The target is the Fe2OG dioxygenase domain of Arabidopsis thaliana prolyl 4-hydroxylase 1: NGELIQVLRYEPQQFYKPHHDYFADTFNLKRGGQRVATMLMYLTDDVEGGETYFPLAGDGDCTCGGKIMKGISVKPTKGDAVLFWSMGLDGQSDPRSIHGGCEVLSGEKWSATKWMRQ

The starting design is a 79-residue minibinder: MVRRITVEAVLRRGDRPARVRVTLIEDEDDPDYPGYREYLIRLIGSESDEDFIEFAVAVFERLLRYRGLPADELFERLR

The two are predicted to dock like this:
Amino acid sequence: NGELIQVLRYEPQQFYKPHHDYFADTFNLKRGGQRVATMLMYLTDDVEGGETYFPLAGDGDCTCGGKIMKGISVKPTKGDAVLFWSMGLDGQSDPRSIHGGCEVLSGEKWSATKWMRQ
Amino acid sequence: MVRRITVEAVLRRGDRPARVRVTLIEDEDDPDYPGYREYLIRLIGSESDEDFIEFAVAVFERLLRYRGLPADELFERLR
């Protein structure tokens, strides 16, 4: 069961702070259930920065908008998609899916997002 | 420890086969969240944004269906 695809555009200096896709409110849960997973699809090349950053995943270092950060980041390469689980196998939120959009340093980042519910 | 496992498969959609590379990113050492899984999916040879999106969603649906399987069984379902 899926939501409509959302297309987003980021320009240089834009970013998106870490957030969780798992719903905390009853209204969204009643309208279609909890979000289980997210697929983020990268539509453009030639973007510097603009990584998708998971601060609570992994235990190594990564690059996020030109800075070294703790966690995992995924470079926005055209034709790549990242799938991550907001809901664990136990049905609870998985904090390792908390993510943000790193600052775009050059180029224009386009992405499409699909959310799936229970 | 984060482990990365990569599989390539060919998916057919009508007369437009696409090659898919799926990388599972797995945190094996986290006792509080065993089996955390993140997938980096690369669609090789997609011809347009629409083509890419359609195949990416198809891969998404397969991965949802088989969530919870061991990695090698999951990847066999993709082949």

The site lies along the edge of a target sheet. The binder's third strand pairs with target Gly79, Ala81 and Leu83, and its helix covers target Met39, Met41 and Met116. Binder loops reach target Trp85 and Arg96. All structures and binding effects here come from computation, not experiment. Each mutant is made from, and compared with, the best design so far, called the template.

## Mutant 1: position 38

With p.Glu38Ile, predicted binding is much stronger. Binder Glu38, on the pairing strand, lies against target Phe54 and Val82; isoleucine keeps Phe54 and trades Val82 for Ile72. These neighbours are nonpolar, so the gain probably comes from replacing a carboxylate, which is costly to bury, with a hydrocarbon that also suits a strand. This mutant becomes the template.

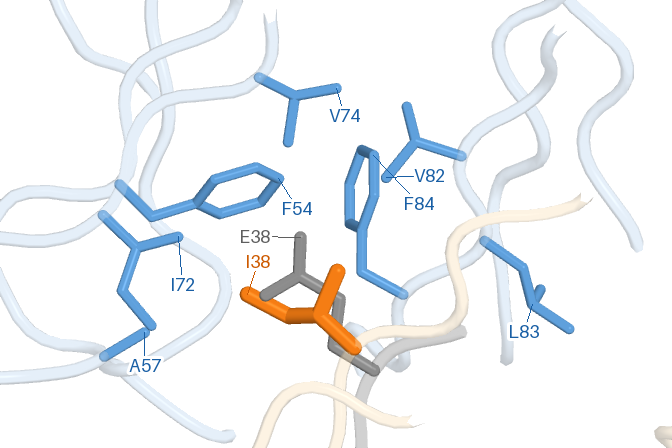
Binder p.Glu38Ile near target Phe54, Ile72 and Val82, with the old side chain gray, the new one orange and target residues blue. Dashes in these pictures mark polar contacts in a single prediction; some don't hold up in repeat predictions, and the text doesn't count them.

## Mutant 2: position 2

The edit p.Val2Thr leaves predicted affinity about the same. On the binder's first strand, valine touches target Ile72, whereas threonine hydrogen-bonds to target Asp59. The polar gain may simply offset the nonpolar loss. The template stays.

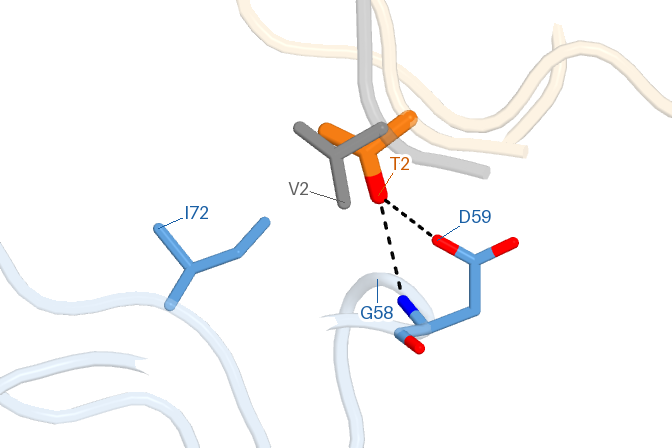
Binder p.Val2Thr with target Gly58, Asp59 and Ile72.

## Mutant 3: positions 39, 43 and 64

Together, p.Tyr39Val, p.Leu43Thr and p.Leu64Ile are predicted to weaken binding. Binder strand positions 39 and 43 keep their backbone hydrogen bonds, and helix position 64 still meets target Trp85 and Met116. Valine, however, no longer reaches Trp85 as the tyrosine ring does. That loss is a plausible cause, though no edit is isolated. None is kept.

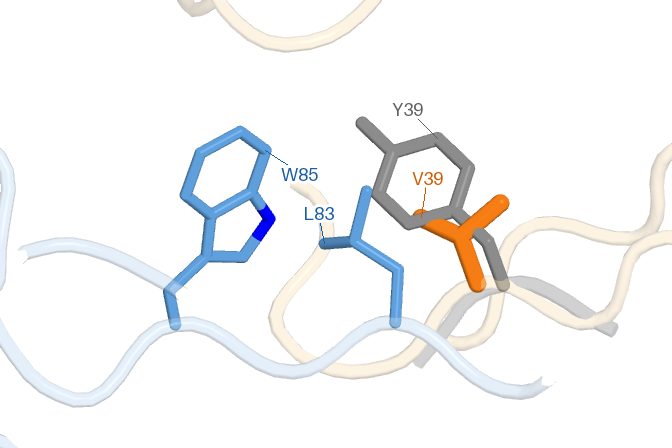
Binder p.Tyr39Val with target Leu83 and Trp85.

## Mutant 4: positions 42, 43 and 67

Combining p.Arg42Tyr, p.Leu43Asn and p.Arg67Ile makes the modelled interaction much weaker. Binder Tyr42 still touches target Asp80 but cannot form arginine's salt bridge. Binder Ile67, in the loop after the helix, retains target Trp85 but loses Leu89 and the hydrogen bond to the Met87 backbone. Binder Asn43 preserves strand pairing. Either missing arginine could matter, and all three edits are dropped.

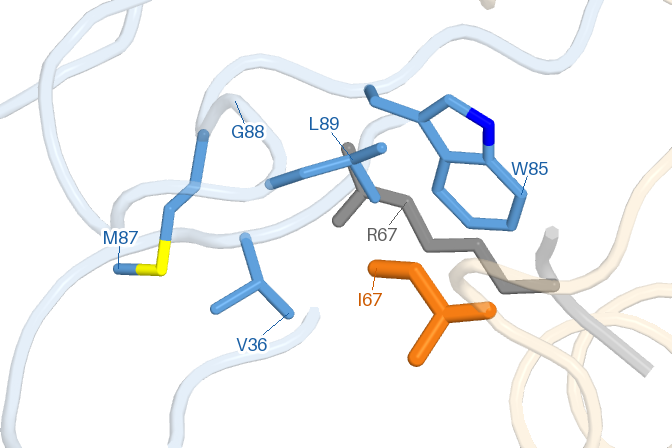
Binder p.Arg67Ile with target Trp85, Met87 and Leu89.

## Mutant 5: position 36

For p.Tyr36His, the predicted effect is negative. Binder Tyr36, in a loop, rests against target Trp85, Asp94, Arg96 and Ser97 and hydrogen-bonds to the Trp85 backbone. Histidine only grazes Trp85, apparently too short to span this surface. Tyrosine stays.

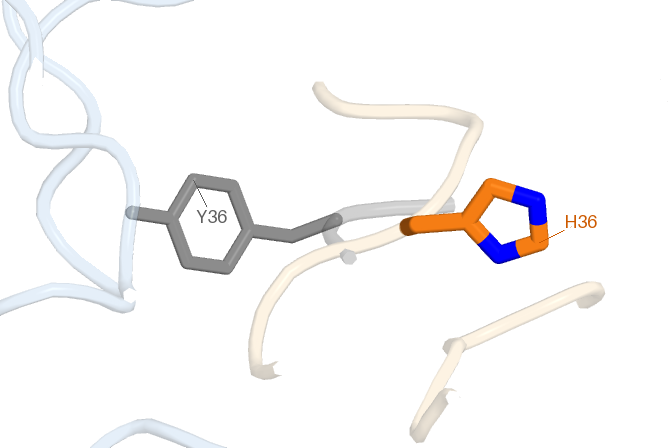
Binder p.Tyr36His, with the old binder laid onto the new pose and no target residue close enough to draw.

## Mutant 6: position 60

Predicted binding is essentially unchanged by p.Phe60Met. From the binder helix, methionine contacts the same target residues as phenylalanine, including Ala37, Met39, Leu83 and Met116. This largely nonpolar patch does not seem to need a ring. The edit is not adopted.

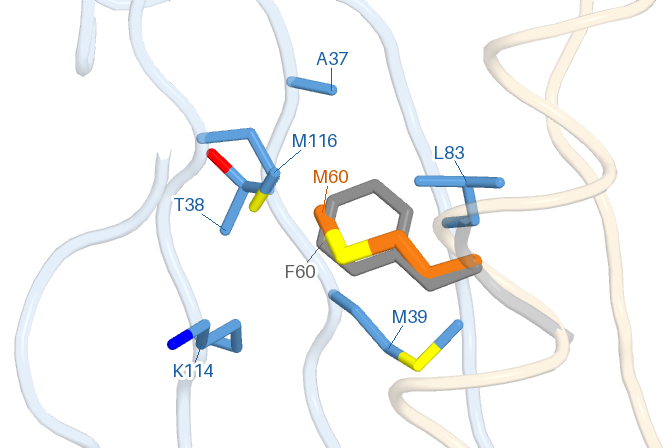
Binder p.Phe60Met with target Ala37, Met39, Leu83 and Met116.

## Mutant 7: positions 35, 60 and 64

With p.Gly35Pro, p.Phe60Ala and p.Leu64Met, predicted affinity is higher. Binder Ala60 retains only target Met39 and Leu83, while Met64, a helical turn away, adds Ala37 and Leu83 to its contacts with Trp85 and Met116. Flexible methionine may occupy space the ring vacates.

Binder Pro35 lacks glycine's faint contact with target Arg96 but could stiffen its loop. Elsewhere, binder Asp32 gains a salt bridge to Arg96, and binder Tyr39 a hydrogen bond to Trp85. The credit cannot be divided, and all three edits enter the template.

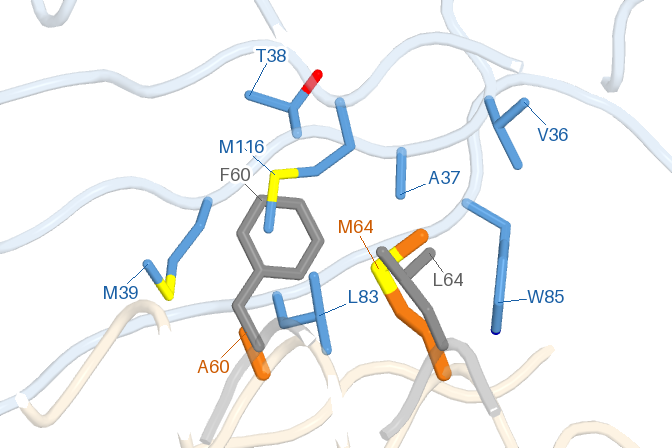
Binder p.Phe60Ala and p.Leu64Met with target Ala37, Met39, Leu83, Trp85 and Met116.

## Mutant 8: position 36

The edit p.Tyr36Phe is predicted to weaken binding. The binder's ring now meets target Phe54 and Phe84 instead of Trp85 and Asp94, and the hydrogen bond to the Trp85 backbone disappears. Histidine also lacks that bond, suggesting that tyrosine's hydroxyl helps position the loop. The template stands.

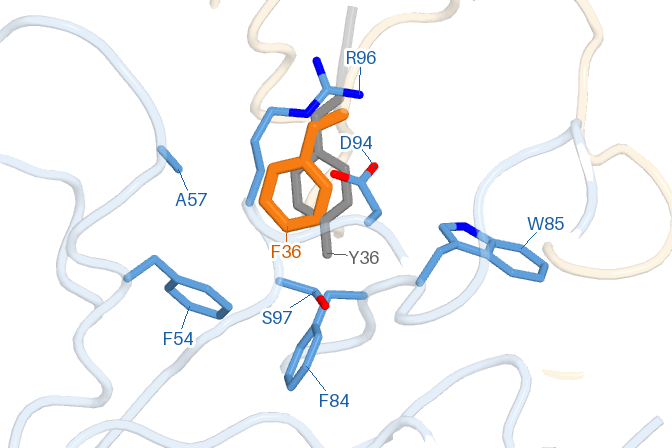
Binder p.Tyr36Phe with target Phe54, Phe84, Trp85 and Arg96.

## Mutant 9: position 2

On the current template, p.Val2Thr lowers predicted affinity. Threonine again exchanges target Ile72 for Asp59, but here binder Asp30 and Asp32 also lose their salt bridges to target Arg96. The local contacts do not explain the difference from mutant 2; an edit's effect can depend on its background. Valine remains.

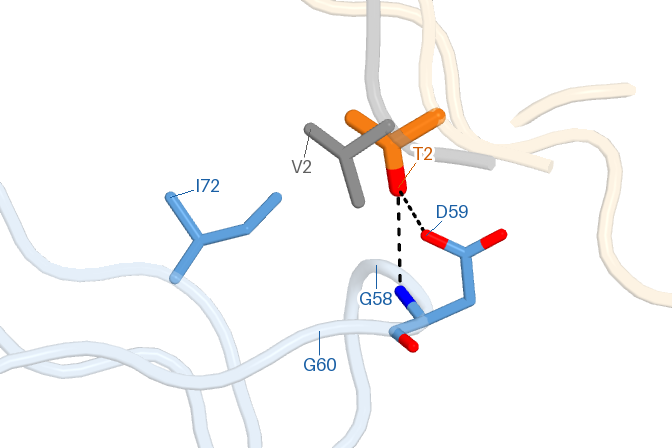
Binder p.Val2Thr with target Asp59, Gly60 and Ile72.

## Mutant 10: position 67

The modelled interaction gets weaker with p.Arg67Glu. Like isoleucine, glutamate keeps target Trp85 but loses Leu89 and the Met87 backbone bond. Arginine's length and hydrogen-bond donors probably supply what both replacements lack, although the distant salt bridges to target Arg96 also vanish. Binder Arg67 is retained.

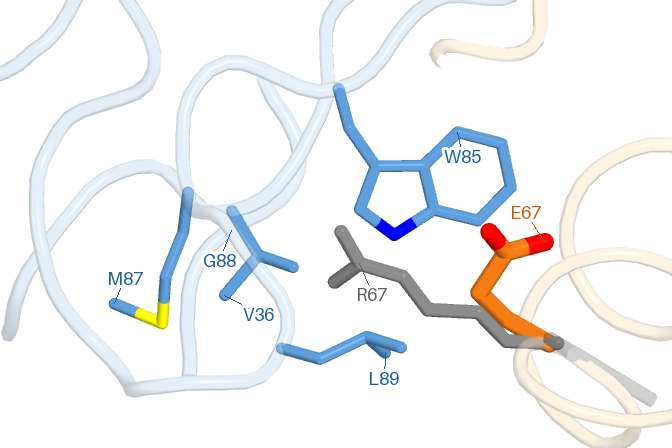
Binder p.Arg67Glu with target Trp85, Met87 and Leu89.

## Mutant 11: positions 33, 36 and 39

The set p.Tyr33Arg, p.Tyr36Phe and p.Tyr39Phe has a roughly neutral predicted effect. Both binder phenylalanines lose tyrosine's hydrogen bonds to target Trp85, though Phe39 still lies against it. In the binder loop, Tyr33 has no stable target contact, whereas arginine forms a salt bridge with target Asp90 and bonds to the Gln92 and Ser93 backbone. This may offset the cost seen in mutant 8. Nothing is carried forward.

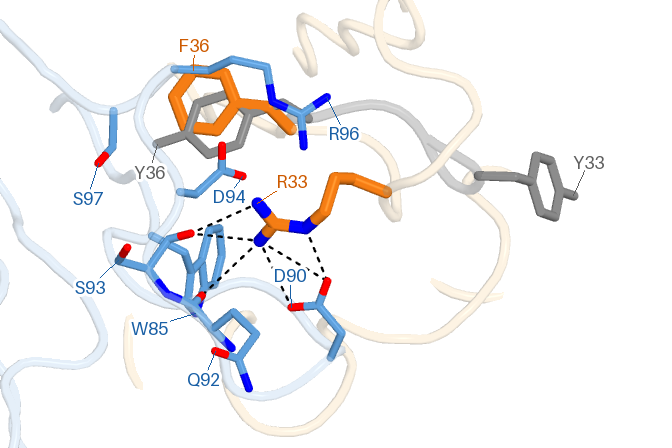
Binder p.Tyr36Phe and p.Tyr33Arg with target Trp85, Asp90, Gln92, Ser93 and Arg96.

## Mutant 12: position 57

With p.Val57Leu, predicted affinity hardly moves. Leucine on the binder helix keeps valine's contacts with target Met39 and Lys114 and adds Met41, but neighbouring binder Ala56 loses Met39. The packing seems rearranged more than improved, and the template stays.

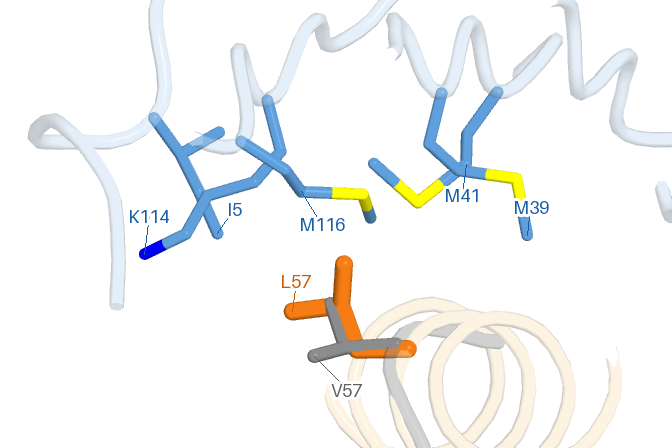
Binder p.Val57Leu with target Met39, Met41 and Lys114.

## Mutant 13: position 61

The modelled interaction is about as strong after p.Glu61Gln. Binder Glu61, on the helix, only brushes target Asn1 and Met116, and glutamine makes no lasting contact. The charge appears dispensable at this rim position. The edit is not kept.

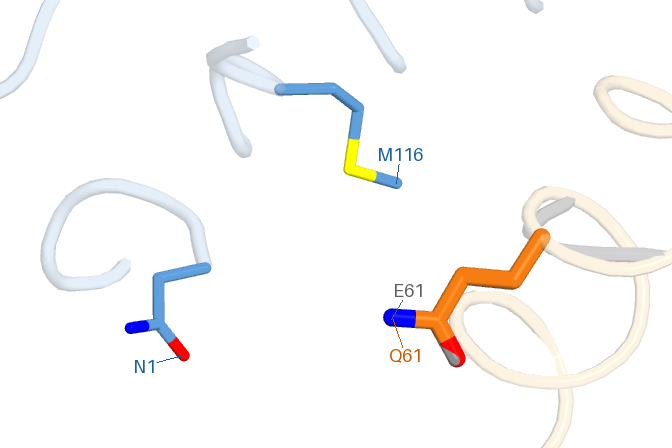
Binder p.Glu61Gln with target Asn1 and Met116.

## Mutant 14: positions 33, 39 and 43

Together, p.Tyr33Arg, p.Tyr39Phe and p.Leu43Phe leave predicted binding much as it is. Binder Phe39 and Phe43 preserve strand pairing, and Phe39 still touches target Leu83 and Trp85, suggesting that the ring matters more than the hydroxyl. Binder Arg33 now sits near the like charge of target Arg96, so its Asp90 bridge is not dependable. The template is unchanged.

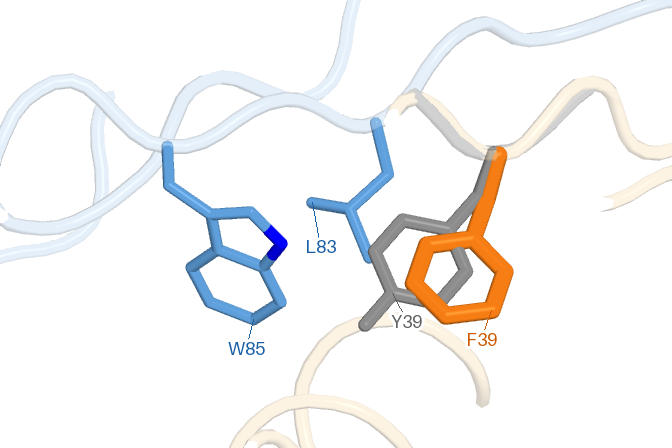
Binder p.Tyr39Phe with target Leu83 and Trp85.

## Mutant 15: position 43

For p.Leu43Pro, the predicted effect is strongly negative, and no reliable bound arrangement emerges. Leucine, threonine, asparagine and phenylalanine at this binder position all keep the backbone hydrogen bond to target Gly79. Proline has no amide hydrogen and restricts the backbone, so it probably disrupts strand pairing. Leucine stays.

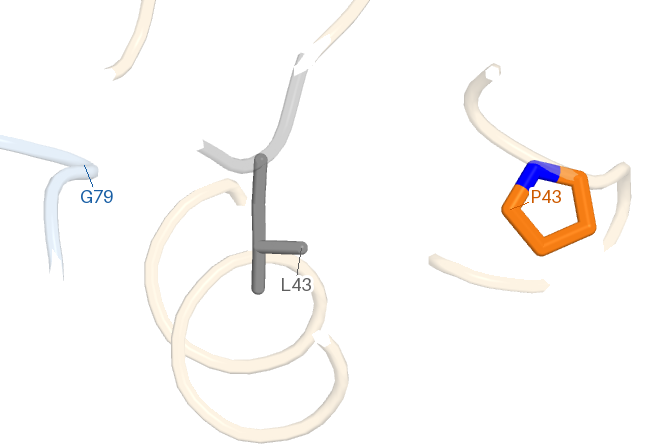
Binder p.Leu43Pro near target Gly79, with the mutant laid onto the earlier design's pose.

## Mutant 16: position 61

Predicted binding is weaker with p.Glu61Leu. Like glutamine, leucine loses glutamate's faint contacts with target Asn1 and Met116, so these do not explain the result. The salt bridges to target Arg96 disappear too, but mutant 14 tolerates that. An exposed helix position may simply suit polar residues better. The edit is discarded.

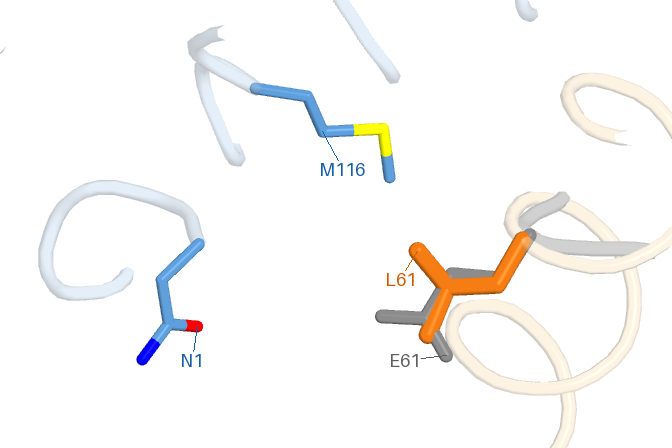
Binder p.Glu61Leu with target Asn1 and Met116.

## Mutant 17: position 38

With p.Ile38Glu, predicted affinity is far lower. Glutamate keeps target Phe54 but loses Ile72, as does binder Ile25. This reversal of mutant 1 supports the inference that the patch disfavors a buried charge. Isoleucine stays.

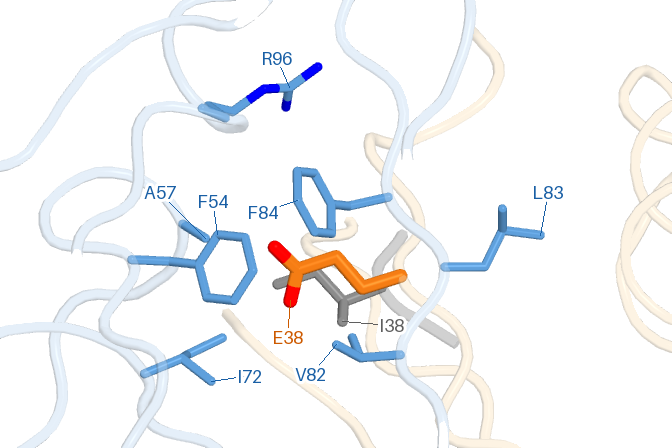
Binder p.Ile38Glu with target Phe54, Ile72 and Val82.

## The resulting design

Mutant 7 is the best overall, carrying p.Gly35Pro, p.Glu38Ile, p.Phe60Ala and p.Leu64Met. Its interface is confidently modelled, and its predicted binding is far stronger than the starting design's.

Its sequence is: MVRRITVEAVLRRGDRPARVRVTLIEDEDDPDYPPYRIYLIRLIGSESDEDFIEFAVAVAERLMRYRGLPADELFERLR

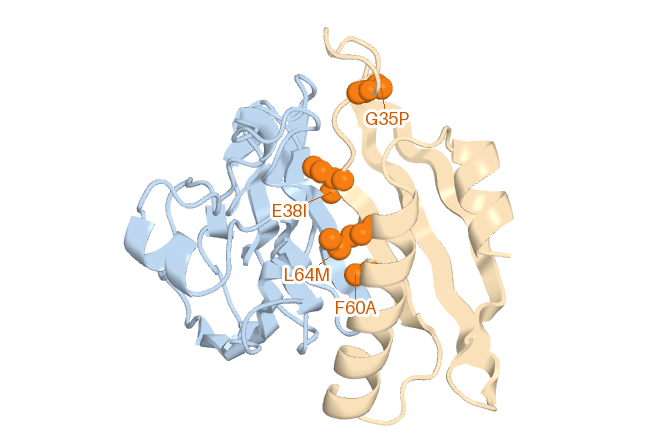
The final complex, with the target pale blue, the binder pale orange and side chains that differ from the start as orange spheres.

## What this target wants

The predictions favor a binder strand whose positions 39, 41 and 43 pair with target Leu83, Ala81 and Gly79. The clearest side-chain preference is nonpolar isoleucine at binder position 38, against target Phe54 and Ile72.

Around target Trp85, they favor binder Tyr36, an aromatic ring at 39 and Arg67. Binder Arg42 complements target Asp80, though its contribution is never isolated. The helix suits nonpolar residues facing the target's methionines, with Ala60 and Met64 favored as a set with Pro35.

The modelled results argue against glutamate at binder positions 38 or 67, proline at 43 and leucine at 61, and against replacing Tyr36 or Val2 without a compensating gain.